The site on this methylated-DNA--[protein]-cysteine S-methyltransferase, from a Planctomycetota bacterium, poses a problem of mixed chemistry. Nonpolar side chains on its helices lie beside a proline-rich loop, with lysines and other charged residues among them. A binder has to cover the greasy surface without stranding polar groups that would otherwise bond to water.

Target sequence: MSLNGLFRIDKSLAETSSISRHTVPQIKICRNDSILKYEINILKRYFKGEYVNFDFPIDISNGTQFQIMVWKKLMEIPYGECRSYKWVAEQIGNPNASRAVGMANNKNPLPPVVPCHRVVGTNGELVGYASGLHMKEKLLQMEYNTVKRRI

The starting design is a 90-residue helical minibinder: SDEQMMLVMIIYNFVKTTPLEEFAPNAKVVVKELSEYSSESLLAAIEAVNAIREKEIKNDDDLSEEEKEEELEILQIQYDILVKALEDHN

Predicted complex (target, then binder):
């Protein structure tokens, strides 16, 4: 996700647009405060324990192909649920890549919007990154508690 | 604290996702949207994000030493802009 990238017109999209107006984007438009404010406030709501869906486009194109496949799969994991690293590896067609999935998970550019905290190790591989493990555990617990309250 | 964790994560996301050419005006928006929190808490979160990003860049095996130096220079600019935005908001 890039908060400013949400308003950037991809050069390929701009070039293929039949709307080639004089106002075709000056890429450096400092722009829509309303969208940045919206994104900040949805994050505030998330951290206050509200159920949210991060419903804005994200730009993860700087990752390797493998990383992008992992991060996209993470985004399919519902709020308040978790999956194993093995599950993710299987879902992306590389069932023996659980450790590489963990490494890609640690390179997540956009937590918690890309929900790396929803992937947990069944084999203890996360133990060696204590500050990240504590953060991820707190986020998962928060989401679990939020889902419980809604029932 | 949970509040500090939230501030760190909001600022971290901003730093990681905002192109440098748009960073300064958007930093002002971020500081304004977080103005219900104390300047001390915001500064602490800015410092924490800077430390986290510095460590991430230095430990990134996918970056050459020259790329690490460039990223650290960008990080310093981002830090200075955030601190300036916080100071100007007061």
């Amino acid at each position: 996700m890039s908060l400013n990238g949400l308003f950037r017109i991809d050069k390929s999209l701009a070039e293929t647009s039949s709307i080639s107006r004089h106002t075709v984007p000056q890429i450096k438009i400092c722009r829509n405060d309303s969208i940045l404010k919206y994104e900040i406030n949805i994050l505030k709501r998330y951290f206050k324990g509200e159920y949210v869906n991060f419903d804005f486009p994200i730009d993860i194109s700087n990752g390797t192909q493998f990383q992008i496949m992992v991060w996209k799969k993470l985004m399919e994991i519902p709020y308040g649920e978790c999956r194993s690293y093995k599950w993710v590896a299987e879902q992306i067609g590389n069932p023996n890549a659980s450790r590489a999935v963990g490494m890609a998970n640690n390179k997540n550019p956009l937590p918690p919007v890309v929900p790396c905290h929803r992937v947990v190790g069944t084999n203890g591989e996360l133990v060696g990154y204590a500050s990240g493990l504590h953060m991820k555990e707190k986020l998962l617990q928060m989401e679990y508690n939020t889902v419980k309250r809604r029932i | 604290s949970d509040e500090q964790m939230m501030l760190v994560m909001i600022i971290y996301n901003f730093v990681k996702t905002t192109p440098l050419e748009e960073f300064a005006p958007n930093a002002k928006v971020v500081v304004k949207e977080l103005s219900e929190y104390s300047s001390e808490s915001l500064l602490a979160a800015i410092e924490a994000v800077n430390a986290i990003r510095e460590k991430e860049i230095k430990n990134d095996d996918d970056l050459s030493e020259e790329e690490k130096e460039e990223e650290l220079e960008i990080l310093q600019i981002q830090y200075d802009i955030l601190v300036k935005a916080l100071e100007d908001h007061n």

All structures and changes in binding described here are computed predictions, not measurements. Substitutions refer to the binder, and each candidate is made from and compared with the incumbent, the best design so far.

## Candidate 1

With p.Met9Phe and p.Glu33Thr, the candidate scores level with the starting design, which stays. In helix 1, Phe9 keeps methionine's contacts with target Phe47, Pro111 and Met135 and also reaches Pro112, Tyr129 and Leu139. In helix 2, Thr33 still meets target Ile40 and bonds through its backbone to Lys44, but loses Lys37. The binder shifts, separating its Lys16 from target Pro109 and its Val29 from target Lys37, so gains and losses may cancel.

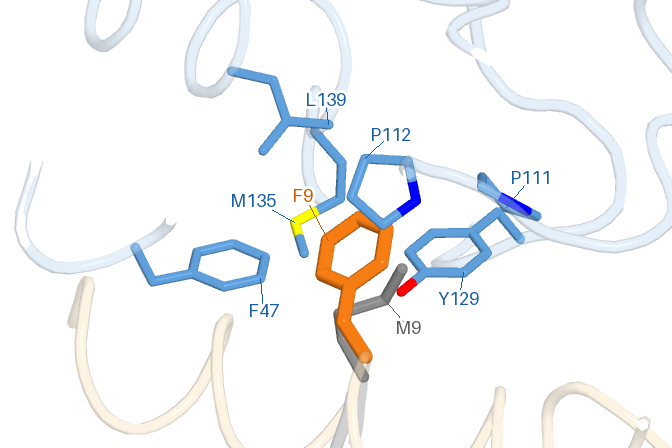
The p.Met9Phe substitution, old side chain in gray and new in orange, with target residues including Phe47, Pro111 and Met135 in blue. Here and below, any dashes link polar atoms that lie close in one sampled model; the text goes by what most predictions agree on, which may be fewer bonds.

## Candidate 2

Combining p.Met9Val with p.Thr18Ala leaves predicted binding about the same, and neither is kept. The smaller Val9 holds target Phe47 and Met135 but no longer reaches Pro111, while binder position 18 has no lasting contact in either form. As the binder resettles, its Lys16 trades packing against target Pro109 for a hydrogen bond to that residue's backbone, possibly compensating.

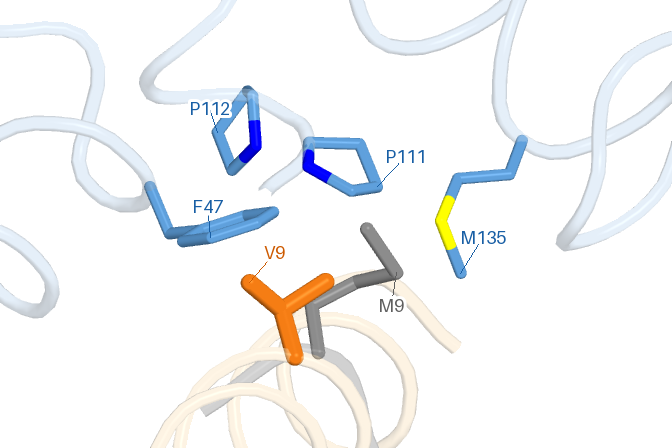
The p.Met9Val substitution beside target Phe47, Pro111, Pro112 and Met135.

## Candidate 3

The pair p.Met5Phe and p.Asn26Leu is predicted to strengthen binding, and this candidate becomes the incumbent. Phe5 in helix 1 lies against target Phe47, Met135, Lys138 and Leu139, as methionine does. Leu26 in helix 2 retains target Leu36 and adds Arg31. Leucine plausibly suits a nonpolar neighbor better than an amide does, but the substitutions arrive together and the binder moves, so neither can take the credit alone.

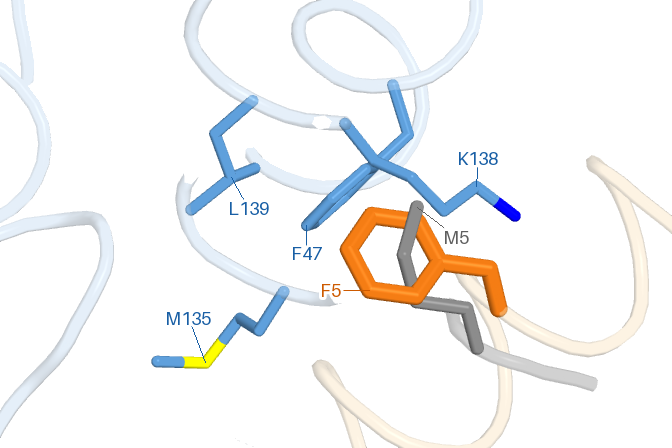
The p.Met5Phe substitution among target Phe47, Met135, Lys138 and Leu139.

## Candidate 4

Carrying p.Thr18Trp and p.Val30His, the candidate scores below the incumbent and is dropped. In the incumbent, loop residue Thr18 hydrogen-bonds to target Arg31, whereas Trp18 finds no stable partner. His30 meets target Leu36 and Ile40 as valine does, but puts a polar ring against them. The binder also shifts, parting its Ile10 from target Ile40 and bringing its Lys32 near the like charge of target Lys37. Any of these could contribute.

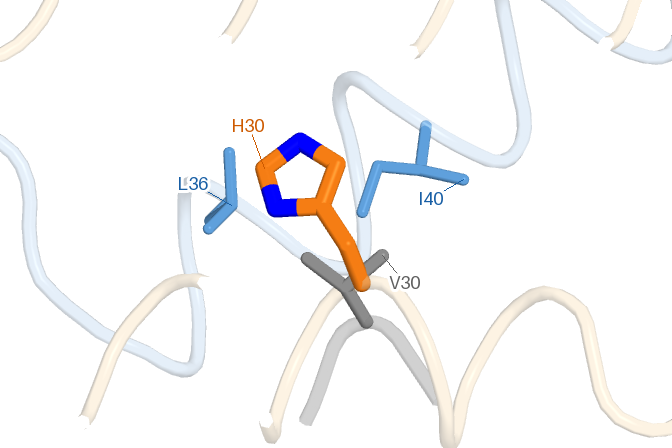
The p.Val30His substitution against target Leu36 and Ile40.

## Candidate 5

The single substitution p.Lys55Arg makes no clear difference to predicted binding and is not retained. Lys55 in helix 3 has no persistent target contact, and arginine only grazes target Ser131, probably too lightly to matter.

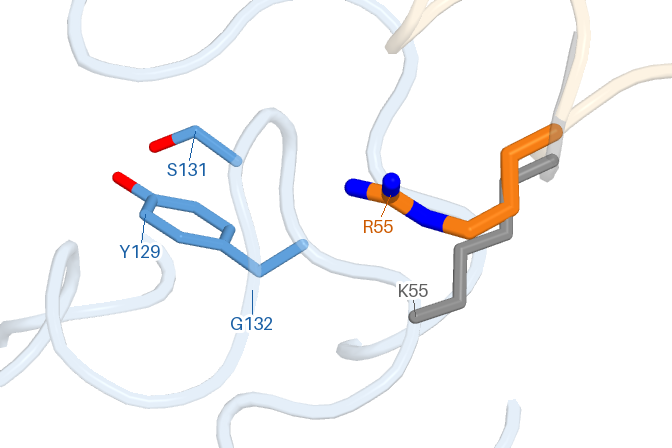
The p.Lys55Arg substitution with target Tyr129, Ser131 and Gly132.

## Candidate 6

Together, p.Phe5Glu and p.Phe14Ile are predicted to weaken binding, so the incumbent stands. Glu5 forms a salt bridge with target Lys138 and keeps Met135, but gives up Phe47 and Leu139. Further along helix 1, Ile14 touches target Leu36 as phenylalanine does. The ion pair may not repay the lost nonpolar packing, although the smaller side chain at binder position 14 could also carry a cost.

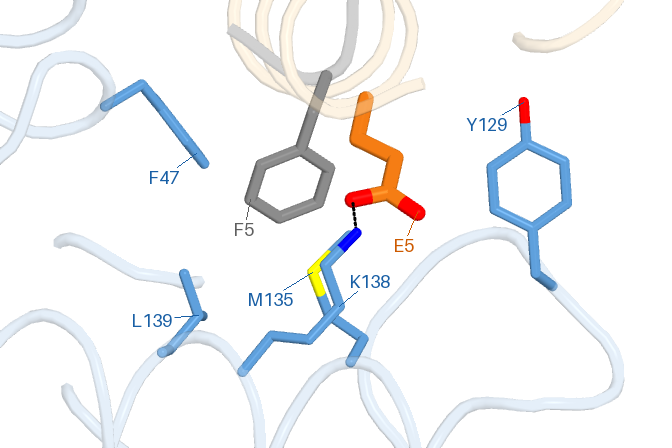
The p.Phe5Glu substitution with target Phe47, Tyr129, Met135, Lys138 and Leu139.

## Candidate 7

A candidate with p.Glu22Pro and p.Glu36Met scores below the incumbent and is set aside. Loop residue Glu36 forms a salt bridge with target Lys44, which neutral methionine merely brushes. Pro22 loses a faint contact with target Arg31 and may disturb helix 2. The hydrogen bond from binder Glu33 to target Asn41 also disappears, as does the salt bridge from binder Asp62 to target Lys107. Lost charge pairing is a plausible cause, though the proline's effect cannot be separated.

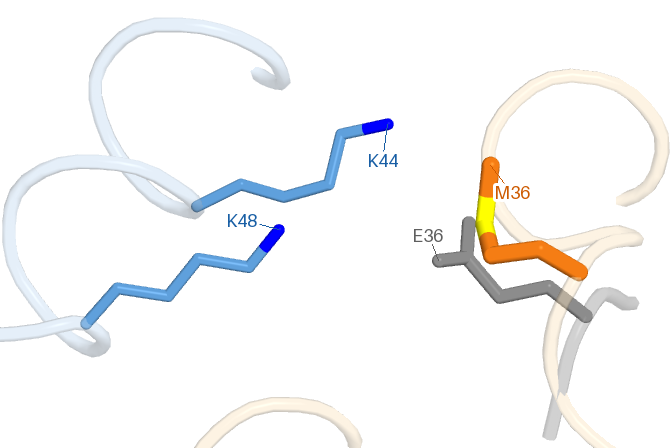
The p.Glu36Met substitution near target Lys44 and Lys48.

## Candidate 8

Predicted binding is essentially unchanged by p.Glu71Gln, which is not kept. This helix 4 position lies away from the target, so removing its charge breaks no interface contact.

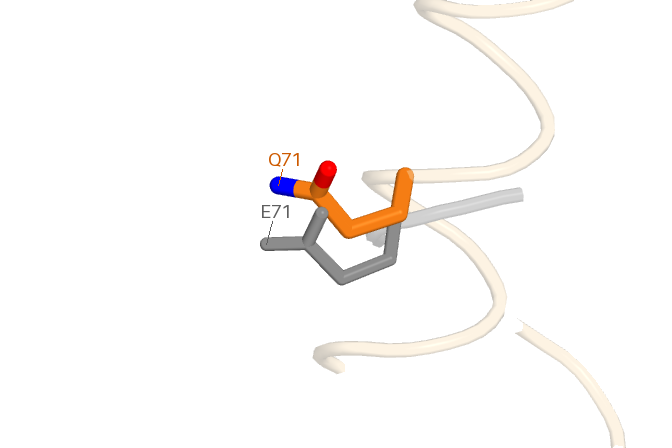
The p.Glu71Gln substitution, with no target residue close enough to draw.

## Candidate 9

With p.Leu26Glu and p.Tyr37Trp, the candidate scores far below the incumbent and is discarded. In the incumbent, Leu26 rests against target Arg31 and Leu36, and loop residue Tyr37 skims target Lys44 and Lys48. The candidate cannot be placed reliably on the target, so its contacts are unknown. A carboxylate beside target Leu36 could be costly, but so could the bulkier tryptophan.

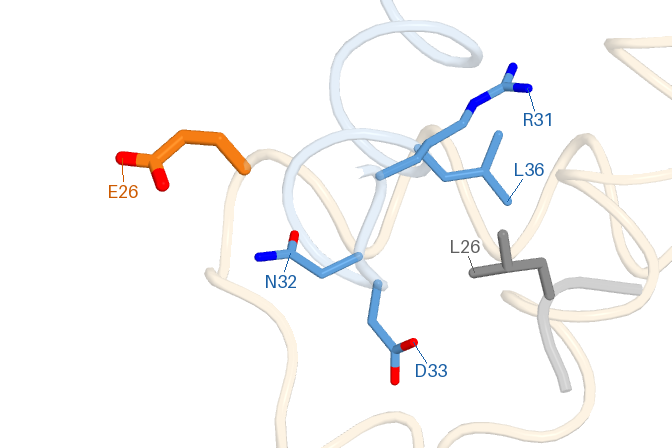
The p.Leu26Glu substitution, overlaid on the incumbent's pose, with target Arg31, Asn32, Asp33 and Leu36.

## Candidate 10

On its own, p.Tyr37Ile scores on a par with the incumbent, which remains. Isoleucine loses tyrosine's light contacts with target Lys44 and Lys48, and binder Glu33 loses its hydrogen bond to target Asn41. Both the ring and that bond therefore appear dispensable.

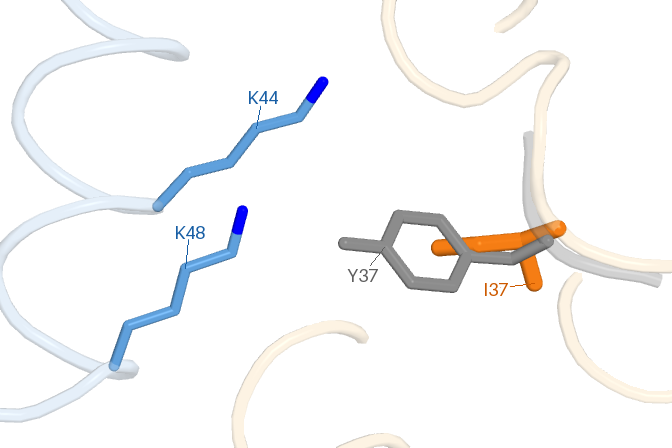
The p.Tyr37Ile substitution near target Lys44 and Lys48.

## Candidate 11

The substitution p.Glu22Ala is predicted to be roughly neutral and is not adopted. Alanine drops the marginal contact with target Arg31. This suggests that the decline in candidate 7 reflects proline itself or the change at binder position 36, more than the absence of Glu22.

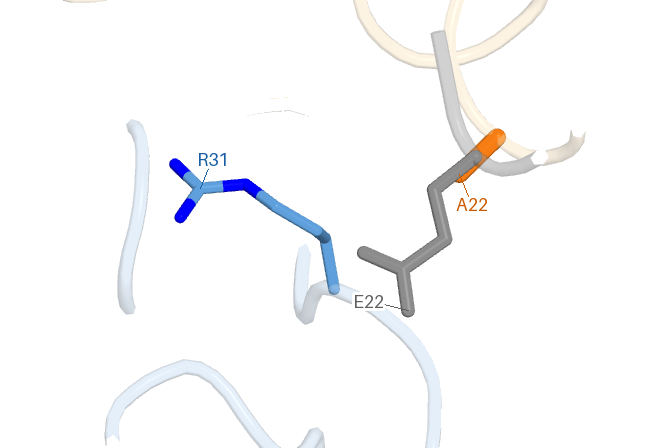
The p.Glu22Ala substitution with target Arg31.

## Candidate 12

Introducing p.Phe5Met and p.Tyr12Arg gives a candidate that scores above the incumbent and replaces it. Binder position 5 returns to methionine, keeping target Phe47, Met135 and Lys138 but not Leu139. In helix 1, Tyr12 leans on target Pro111, whereas Arg12 hydrogen-bonds to the backbone of target Pro109. A long, flexible donor suits a loop carbonyl and may explain the gain, although arginine is not tested alone.

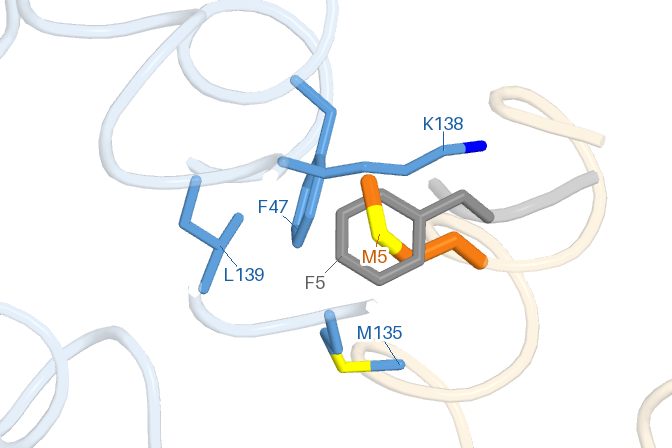
The p.Phe5Met substitution among target Phe47, Met135, Lys138 and Leu139.

## Candidate 13

The combination of p.Ser1Tyr and p.Met9Val roughly ties with the incumbent and is not carried forward. Unlike serine, the terminal Tyr1 engages target Phe47 and Lys48. Val9 keeps target Phe47 and Met135 and exchanges Pro111 for Pro112, while binder Asn13 loses its hydrogen bond to the backbone of target Pro111. The added packing may simply offset that loss.

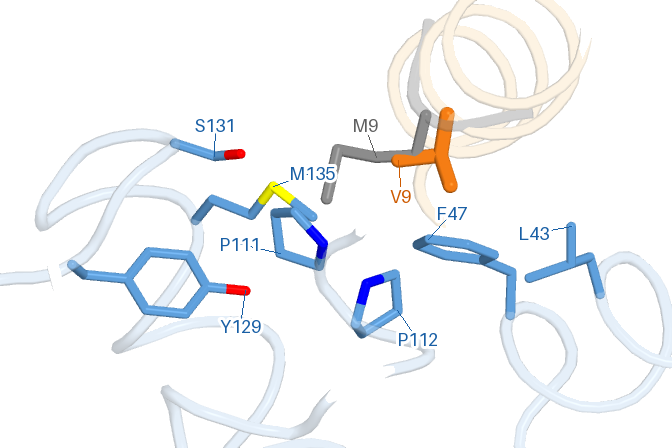
The p.Met9Val substitution with target residues including Phe47, Pro111, Pro112 and Met135.

## Candidate 14

By itself, p.Asn13His is predicted to strengthen binding, giving a new incumbent. Asn13 in helix 1 contacts target Leu110 and bonds to the backbone of Pro111. Histidine instead hydrogen-bonds to target Glu39 and nestles against Leu43 and Phe56. Its ring offers both a polar nitrogen and a flat face, which probably suits this mixed patch. Other new contacts may help: binder Ile10 reaches target Lys44, the backbone of binder Thr17 bonds to target Arg31, and binder Asp61 pairs with target Lys107.

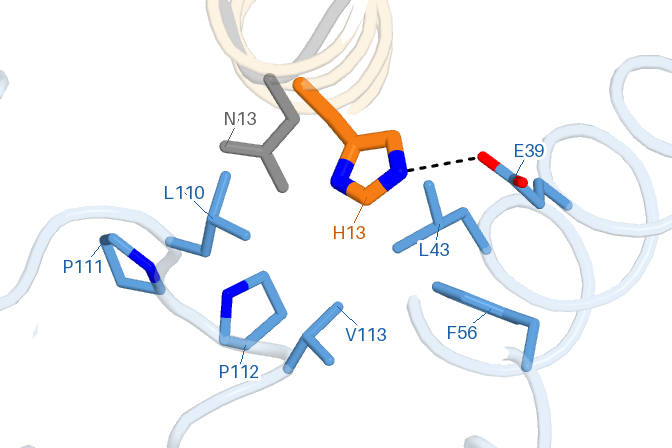
The p.Asn13His substitution with target residues including Glu39, Leu43, Phe56, Leu110 and Pro111.

## Candidate 15

Little changes in predicted binding with p.Val29Ile and p.Asp60Ser, and the incumbent holds. Ile29 in helix 2 covers target Asp33, Leu36 and Lys37 just as valine does. Ser60 forfeits a salt bridge to target Lys107, perhaps tolerably because binder Asp61 and Asp62 pair with the same lysine.

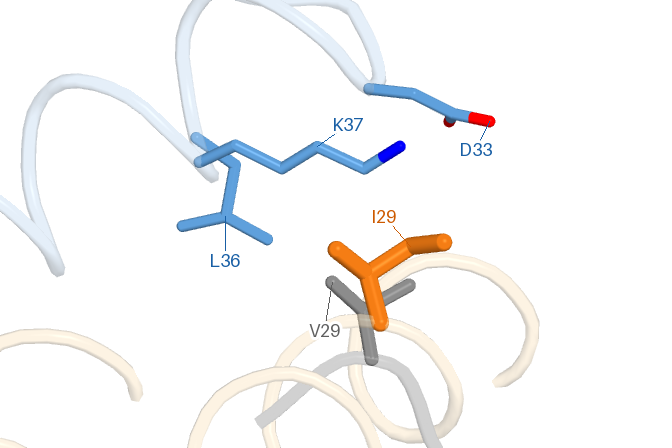
The p.Val29Ile substitution against target Asp33, Leu36 and Lys37.

## Candidate 16

A candidate bearing p.Tyr37Phe and p.Ile52Met scores about even with the incumbent and is not kept. Phe37 retains a glancing contact with target Lys44 but not Lys48, and position 52 in helix 3 has no regular target partner before or after. Binder Glu33 gains a hydrogen bond to target Asn41, without evident benefit.

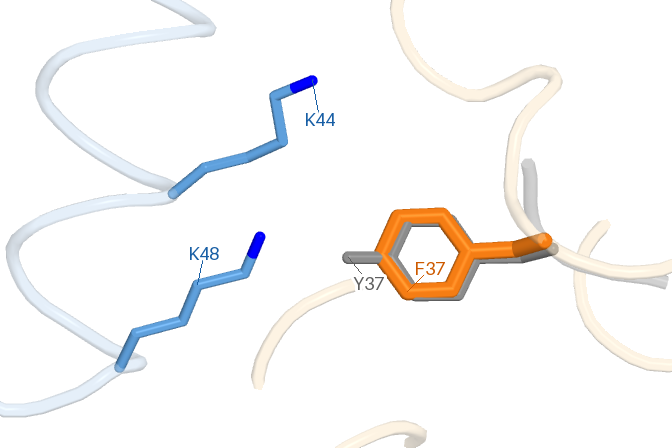
The p.Tyr37Phe substitution near target Lys44 and Lys48.

## Candidate 17

The lone substitution p.His13Ile is predicted to weaken binding, so histidine stays. Isoleucine lies against target Leu43 and Leu110 but loses Phe56 and cannot hydrogen-bond to Glu39. Binder Lys16 takes over from Arg12 in bonding to the backbone of target Pro109, while the binder's Thr17 backbone bond and Asp61 salt bridge disappear. Nonpolar bulk alone seems unable to replace histidine here.

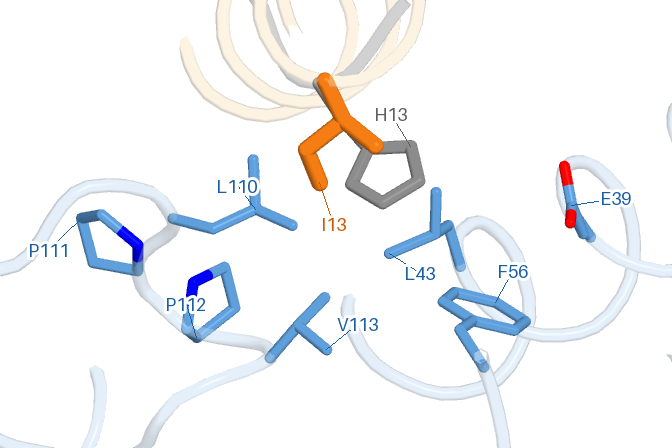
The p.His13Ile substitution with target residues including Glu39, Leu43, Phe56 and Leu110.

## The resulting design

Candidate 14 is the best overall. It scores far above the starting design, and its interface is predicted with confidence. It carries p.Tyr12Arg, p.Asn13His and p.Asn26Leu, with position 5 back at methionine.

Final sequence: SDEQMMLVMIIRHFVKTTPLEEFAPLAKVVVKELSEYSSESLLAAIEAVNAIREKEIKNDDDLSEEEKEEELEILQIQYDILVKALEDHN

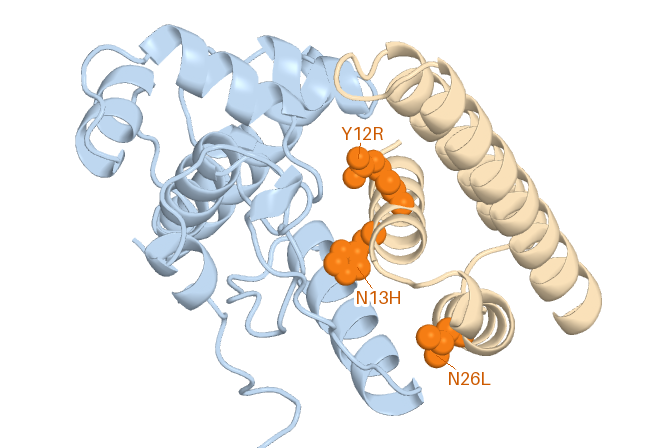
The final complex, with the target in pale blue, the binder in pale orange and side chains that differ from the start as orange spheres.

## What the target asks of a binder

The predictions favor a nonpolar face built from helices 1 and 2. Binder Met5, Met6 and Met9 gather around target Phe47, while binder Ile10, Phe14, Leu26, Val29 and Val30 cover the target helix bearing Leu36, Ile40 and Leu43. Exact identity appears flexible in places: competitive designs carry methionine or phenylalanine at binder position 5, either of those or valine at 9, and valine or isoleucine at 29.

Beside this face, they favor well-placed polar groups. The clearest case is binder His13, which combines packing with a bond to target Glu39 and scores above both asparagine and isoleucine in single substitutions. Support is less direct for binder Arg12 as a donor to the backbone of target Pro109, and for binder Thr17 and Thr18 as partners of target Arg31. Acidic side chains complete the modelled interface, with binder Asp2 meeting target Lys138, binder Glu36 meeting target Lys44, and the binder's Asp60 to Asp62 loop meeting target Lys107, although Asp60 appears expendable.

The predictions argue against glutamate at binder positions 5 and 26, histidine at 30, tryptophan at 18 or 37, proline at 22 and loss of the acid at 36, with the caveat that each is seen only alongside another substitution. Other changes at the fringe or away from the interface leave predicted binding much as it is.